# Shaping a nanobody against a Halobacillus G39P domain protein

The target is a Halobacillus protein containing a replicative helicase inhibitor G39P N-terminal domain, and the binder is a 123-residue nanobody.

Target sequence: MKREEAIEVLETISELYPQKFDITERVANMLIPKLLEMDYRGVMAKLSDFAVRSPFPPTIGEIAVYQPEENHHLEQMKVWEAEAAEVSDEIRQRFMDKLRSLAEEKSDES

Starting design: QVQLQESGGGLVQAGGSLRLSCAASGQTFSLSSMGWFRQAPGKEREFVALILFRIRFSYYADSVQGRFTISRDNAETTVYLQMNSLKPEDTAVYYCAALRLGFSTKPEDFDYWGQGTQVTVSS

Here is the predicted structure of the unmutated complex.
């Protein structure tokens, strides 16, 4: 990734983990060269997934992603599409909730 | 909710130094970063320097790296730009800018702006 992207990764971690990711400029300068070797999109995706599972900041190694293979990305997308199909009941429930919400809104207008 | 006030611009000979100041007031605790942009006549506003408050990191445009230093006085949320070894190419209006969230070097992403201060470097 580019240097600006590496700085953005560190800033993003600090925003997701306020008061828990307190680094100095010296530490940032030690981490940036390692981030430059990694893939920005992959690191940001892994960081996003990590953040919903952990209240503590990751090590750089826990979010490390190097240039991905093209076929691997396509296969992962197909897996996610299959998983999305299993949420049909959730989609139906969201629709029913929306109908309930509209009914309540109409009642308040009266 | 943040006001930015620049000062310290002026005329200086090539090779000289200037120190710009940017005082922030209002809800300054909400800012992620403050920095400097500059605009020469007939050119687009360009990034100069940025200081990130959370990770305590300073970032510079390549054209000023090693000559300019950005720093912060936490007492007043004042940010300084020390400009050394000035060149005629550094002549521009310098703008202080502040960002609430994230990281960027693009002018269009910044939330707050000062009025600008003229820096003129004579040959």
């Amino acid at each position: 990734m580019k240097r600006e992207e590496a700085i953005e990764v560190l800033e993003t971690i600090s925003e997701l983990y306020p008061q828990k990711f307190d680094i100095t400029e010296r530490v940032a300068n030690m981490l940036i060269p390692k981030l430059l070797e990694m893939d920005y999109r992959g690191v940001m995706a892994k960081l996003s997934d990590f953040a919903v599972r952990s209240p503590f900041p990751p090590t750089i190694g826990e979010i490390a992603v190097y240039q991905p293979e093209e076929n691997h990305h396509l296969e992962q997308m197909k897996v996610w599409e299959a998983e999305a199909a299993e949420v049909s009941d959730e989609i139906r429930q969201r629709f029913m909730d929306k109908l309930r919400s509209l009914a309540e809104e109409k009642s308040d207008e009266s | 909710q943040v006001q930015l006030q620049e000062s310290g611009g002026g005329l200086v000979q090539a090779g000289g130094s200037l120190r710009l100041s940017c005082a922030a007031s209002g809800q300054t605790f909400s800012l992620s970063s403050m920095g400097w942009f500059r605009q020469a006549p007939g050119k687009e506003r360009e990034f100069v320097a940025l200081i990130l408050f959370r990770i305590r990191f300073s970032y510079y445009a390549d054209s000023v790296q090693g000559r300019f230093t950005i720093s912060r006085d936490n007492a007043e949320t004042t940010v300084y730009l020390q400009m050394n070894s000035l060149k005629p190419e550094d002549t521009a209006v310098y703008y202080c800018a502040a960002l609430r969230l994230g990281f960027s070097t693009k002018p269009e992403d910044f939330d707050y702006w000062g009025q600008g201060t003229q820096v003129t470097v004579s040959s």

All structures and binding effects described here are computed, and none is measured. Numbering runs sequentially along each chain, not by an antibody scheme.

The nanobody sits on two target helices and the loop between them. In CDR2, I55 and F57 cover a nonpolar patch that includes target I7, L10, I23 and I32, while R56 reaches target D22. CDR3 lies along the first helix, among target glutamates E4, E8, E11 and E15. Each design below is made from the best one so far, called the parent, and compared with it.

## 1. Positions 55 and 59

The first design changes I to V at position 55 and Y to L at position 59. Binder I55 rests against target L10 and I23, while Y59 hydrogen bonds to target E4 and touches I7.

Predicted affinity is much lower, and both replacements are dropped. The model cannot place this binder reliably. Valine offers less nonpolar surface and leucine has no hydrogen-bonding side chain, so either could be responsible.

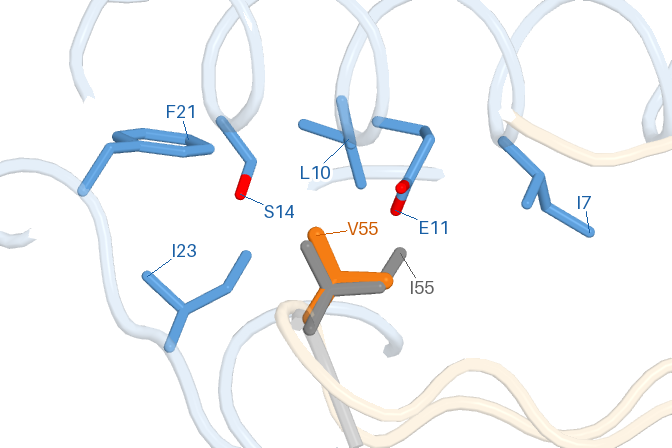
I to V at position 55 near target L10, E11 and I23, with the old side chain gray, the new one orange and target residues blue. Only one of the repeated predictions is pictured each time, with dashes for its possible hydrogen bonds; the text goes by what most predictions agree on, which may be fewer bonds.

## 2. Positions 59 and 101

Next come Y to H at position 59 and L to M at position 101. The tyrosine meets target E4 and I7, and the CDR3 leucine leans on target E15.

The pair is predicted to boost binding, and this design becomes the parent. H59 keeps the tyrosine's contacts, including the hydrogen bond, while M101 only grazes target E15 and binder R56 leaves target T24. A compact polar ring may suit this spot, but the contacts show no clear source for the gain.

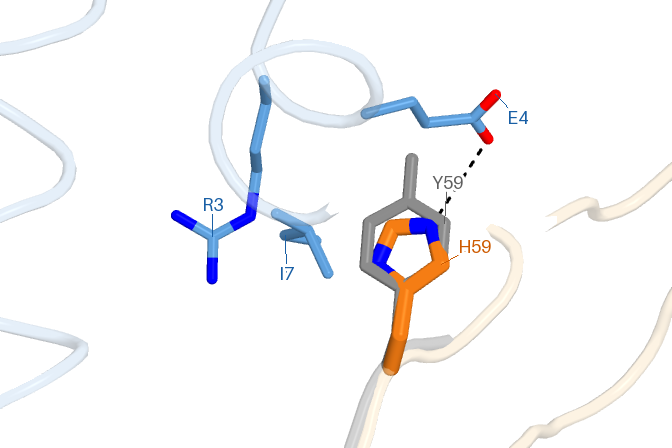
Y to H at position 59, beside target R3, E4 and I7.

## 3. Position 56

The replacement is R to S at position 56. The arginine forms a salt bridge with target D22 and a hydrogen bond to the backbone of target I23.

This design ranks far lower. Serine keeps neither interaction and just brushes target E25, and binder H59 loses its bond to target E4. In this parent, the long arginine seems to tether CDR2 to the target's loop.

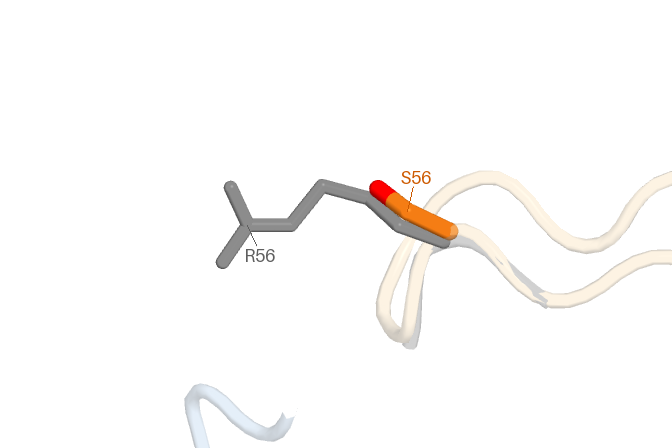
R to S at position 56, with the old binder overlaid on the new pose and no target residue close enough to draw.

## 4. Positions 58 and 103

Here S goes to D at position 58 and F to Y at position 103. The backbone of binder S58 hydrogen bonds to target E25, and F103 lies across target E4, I7, E8 and E11.

The replacements are predicted to weaken binding greatly, and no dependable pose emerges. Aspartate brings negative charge to an acidic surface, and tyrosine's hydroxyl may crowd the helix. Their effects cannot be separated.

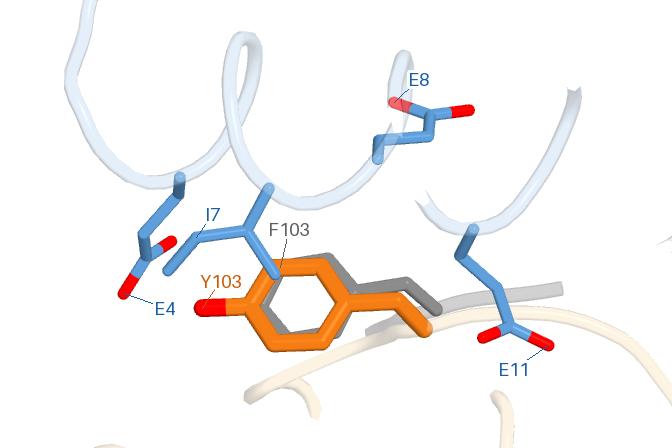
F to Y at position 103, overlaid on the parent's pose with target E4, I7, E8 and E11.

## 5. Position 56

This design changes R to N at position 56, the binder's link to target D22 and I23.

Predicted affinity is lower, so arginine stays. Asparagine makes only slight contact with target E25, and binder I55 slips off target L10. A short, neutral amide apparently cannot supply the tether in this pose.

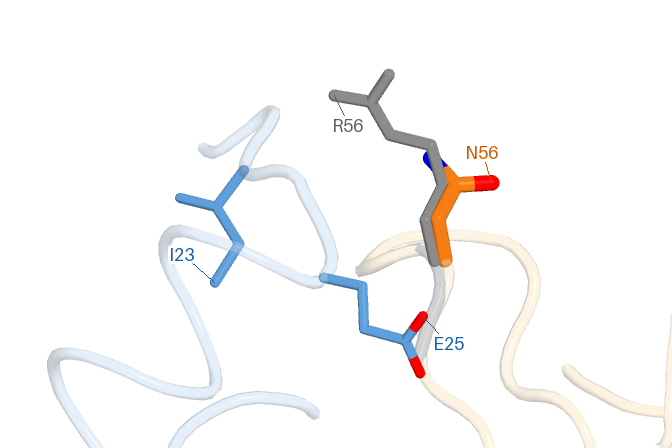
R to N at position 56 near target I23 and E25, with the old binder overlaid on the new pose.

## 6. Position 56

The same arginine, with its salt bridge and backbone hydrogen bond, now undergoes R to Y at position 56.

The design ranks far below the parent and has no well-defined placement. Tyrosine is large but uncharged, and its rigid ring may fit poorly against the target's loop.

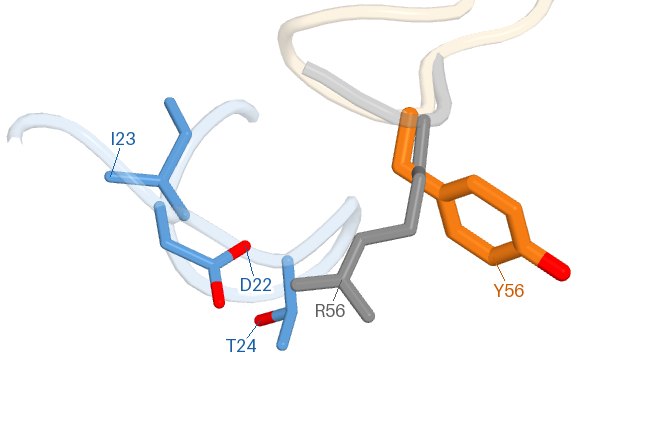
R to Y at position 56, overlaid on the parent's pose with target D22, I23 and T24.

## 7. Position 57

The replacement is F to V at position 57. The phenylalanine spans both target helices, touching I7, E25, A28 and I32.

Valine is predicted to strengthen binding and is carried forward. It keeps target I7 and I32, and its neighbours rearrange. The backbone of binder S58 switches its hydrogen bond from target E25 to R3. Binder R56 gives up the target I23 backbone and lies along T24 and E25, while binder F103 leaves target E11. A smaller nonpolar side chain probably lets CDR2 settle more comfortably.

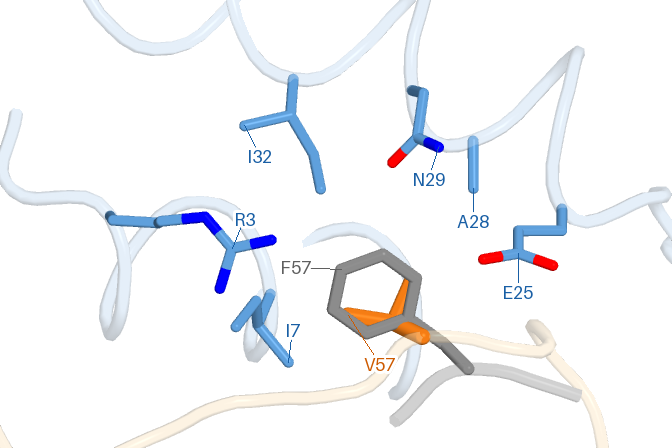
F to V at position 57, among target R3, I7, E25, A28 and I32.

## 8. Positions 58 and 103

This design combines S to T at position 58 with F to H at position 103. Binder S58 bonds through its backbone to target R3, and F103 covers target E4, I7 and E8.

Predicted affinity is far lower, with the binding pose left uncertain. Threonine's branch could disturb the CDR2 backbone, or histidine could be too polar to cover target I7. Neither is tested alone.

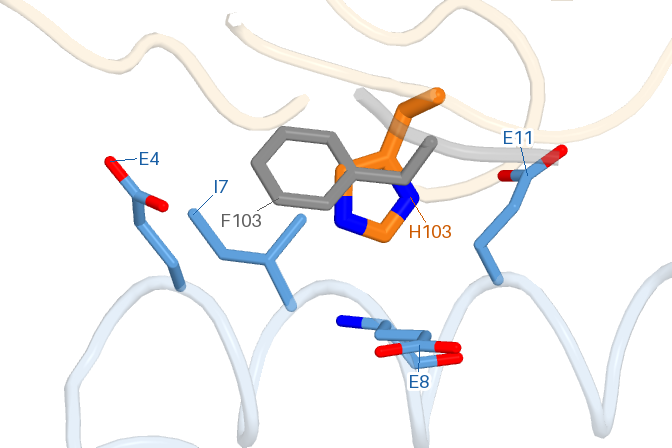
F to H at position 103, overlaid on the parent's pose with target E4, I7, E8 and E11.

## 9. Positions 52 and 102

The replacements are L to H at position 52 and G to L at position 102. Binder L52 touches target E11, and the backbone of G102 hydrogen bonds to target E15.

Together they are predicted to diminish binding sharply, and the model finds no convincing complex. Leucine may need room that the target helix does not allow, though the histidine could also contribute.

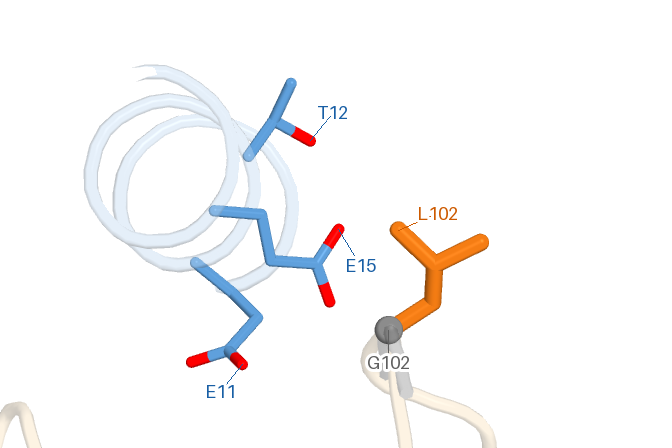
G to L at position 102, overlaid on the parent's pose with target E11, T12 and E15.

## 10. Position 32

In CDR1, S goes to K at position 32. The serine is at the rim of the interface, just reaching target E11.

The design ranks lower. Lysine also only skims that glutamate and forms no salt bridge, while binder L52 picks up target I7. The contacts do not explain the loss, but they show that nearby opposite charges need not pair.

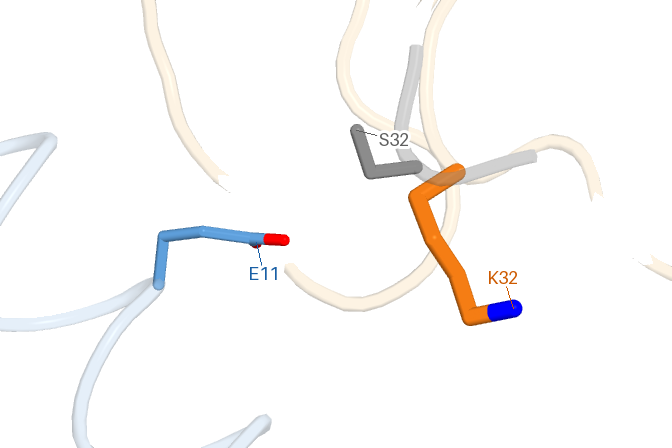
S to K at position 32 near target E11, with the old binder overlaid on the new pose.

## 11. Positions 32 and 59

Here S goes to A at position 32 and H to K at position 59. Binder S32 grazes target E11, whereas H59 now hydrogen bonds to target R3 and E4 and touches I7.

Predicted affinity is much lower. A32 remains marginal, and K59 holds no lasting contact. Binder V57 loses target I32 and binder S58 loses target R3, although R56 regains the target I23 backbone. Lysine is the likelier cause, since it lacks the ring and may be repelled by target R3, but it is not isolated.

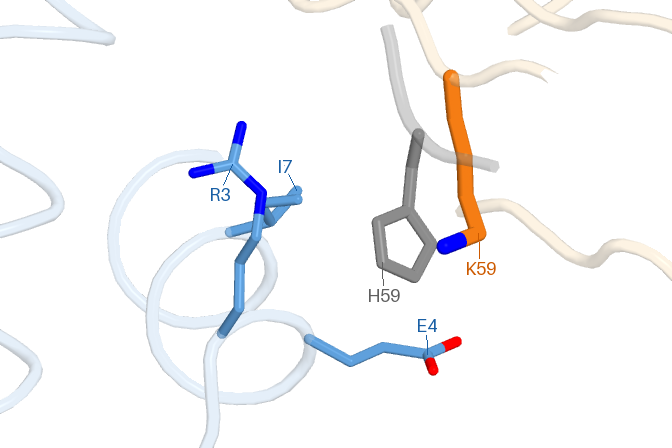
H to K at position 59, beside target R3, E4 and I7.

## 12. Positions 56 and 102

This design pairs R to K at position 56 with G to E at position 102. The arginine bridges to target D22 and lies along T24 and E25, while the glycine bonds to target E15.

A large weakening of binding is predicted. The pose shifts, K56 retains only target E25, and E102 scarcely meets target E15. Repulsion between these glutamates is plausible, although the lysine may share responsibility.

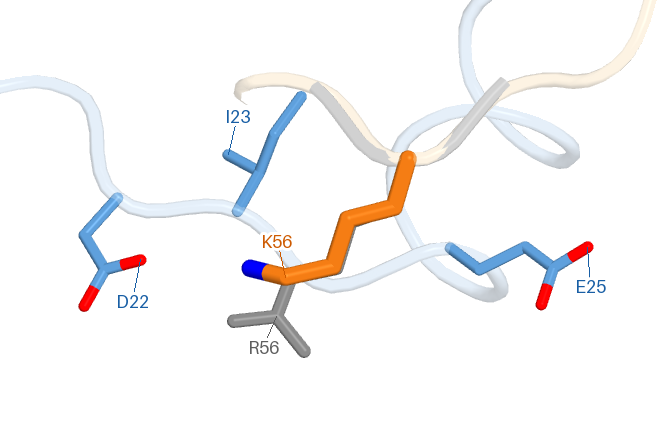
R to K at position 56 near target D22, I23 and E25, with the old binder overlaid on the new pose.

## 13. Position 102

The sole replacement is G to Q at position 102, where the binder's backbone bonds to target E15.

It is predicted to diminish binding. The hydrogen bond disappears, and glutamine only brushes target E15 and R94. Binder I55 loses target E11 as L52 gains target I7. Since even a neutral side chain is costly, glycine's small size or backbone freedom probably matters.

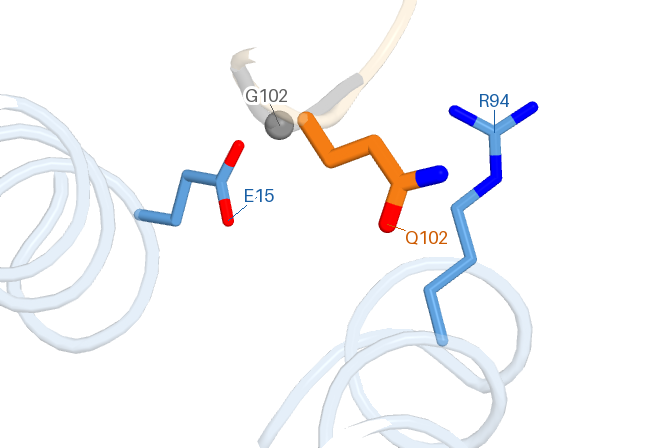
G to Q at position 102 near target E15 and R94, with the old binder overlaid on the new pose.

## 14. Position 57

The replacement is V to K at position 57, where valine nestles against target I7 and I32.

This design ranks far lower and cannot be positioned with confidence. Lysine would likely bury a charge among nonpolar side chains, an expensive arrangement even on an acidic target.

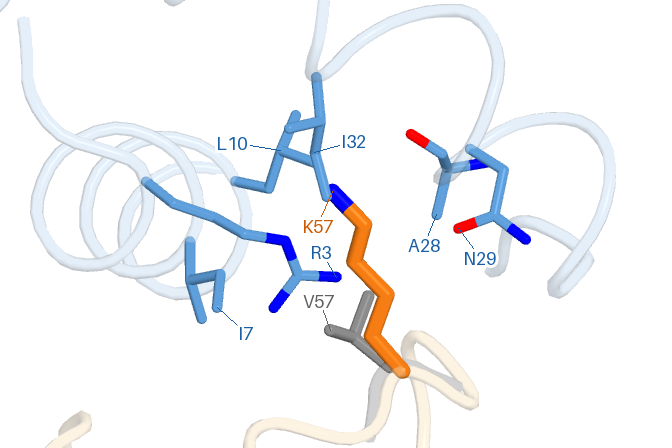
V to K at position 57, overlaid on the parent's pose with target I7, L10, A28 and I32.

## 15. Position 56

R to S at position 56 returns, now in a parent carrying V57. The arginine pairs with target D22 and runs along T24 and E25.

Predicted affinity is higher, making this the new parent. The salt bridge is gone, but serine hydrogen bonds to the target I23 backbone and keeps T24 and E25. Binder R54 also gains a backbone-to-backbone hydrogen bond with target I23.

Design 3 differs from this one only in having F57, and there serine brings a large predicted loss. Valine presumably lets the two loops approach closely enough for a short side chain to work.

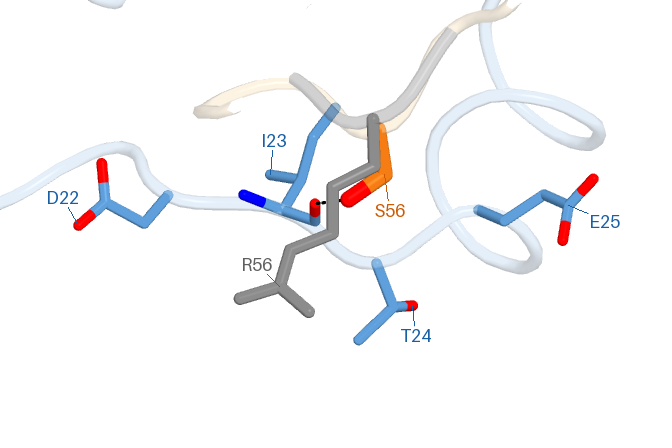
R to S at position 56, beside target D22, I23, T24 and E25.

## 16. Position 55

This design makes I to V at position 55 on its own. The isoleucine touches target L10, E11 and I23.

Binding is predicted to weaken substantially, so isoleucine stays. Valine keeps target L10 and I23 but loses E11, while binder L52 gains target I7. Isoleucine's extra carbon seems necessary to fill this space, which could also help explain design 1.

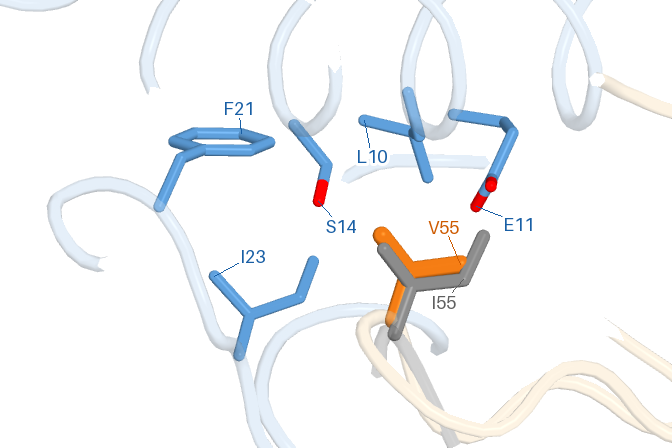
I to V at position 55 near target L10, E11 and I23, with the old binder overlaid on the new pose.

## The best design

Design 15 is the best overall, with a confidently modelled interface and far higher predicted affinity than the start. It carries S56, V57, H59 and M101.

Final sequence: QVQLQESGGGLVQAGGSLRLSCAASGQTFSLSSMGWFRQAPGKEREFVALILFRISVSHYADSVQGRFTISRDNAETTVYLQMNSLKPEDTAVYYCAALRMGFSTKPEDFDYWGQGTQVTVSS

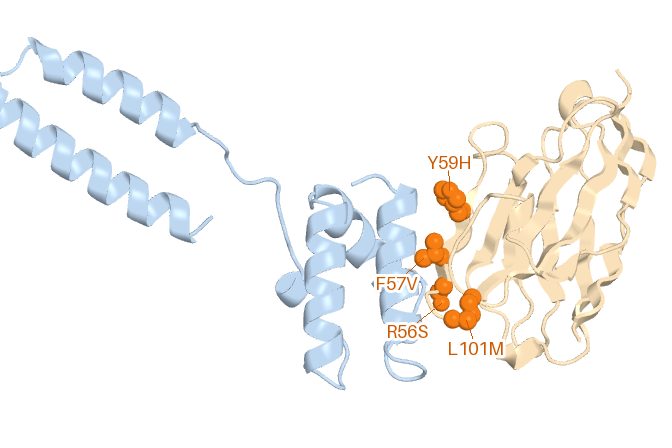
The final complex, with the target pale blue, the binder pale orange and side chains that differ from the start as orange spheres.

## What this target wants

The predictions favor a closely fitted CDR2. Binder position 55 suits isoleucine against target L10, E11 and I23, and position 57 suits a small nonpolar valine against target I7 and I32. With that valine present, serine is preferred at 56, where it joins the backbone of binder R54 in bonding to target I23. With F57, arginine ranks best there.

Toward the start of the target's first helix, the favored arrangement has the backbone of binder S58 bonding to target R3, and the polar ring of H59 bonding to target R3 and E4. In CDR3, the predictions favor G102 beside target E15 and F103 over target E4, I7 and E8. The evidence for binder positions 58, 59 and 103 comes only from paired replacements, and M101 has no demonstrated benefit of its own.

The predictions argue against shrinking binder I55, putting a charge at 57 or adding a bulky side chain at 102. They also give no support to adding lysines simply because the target is acidic: close fit and backbone hydrogen bonds appear to matter more.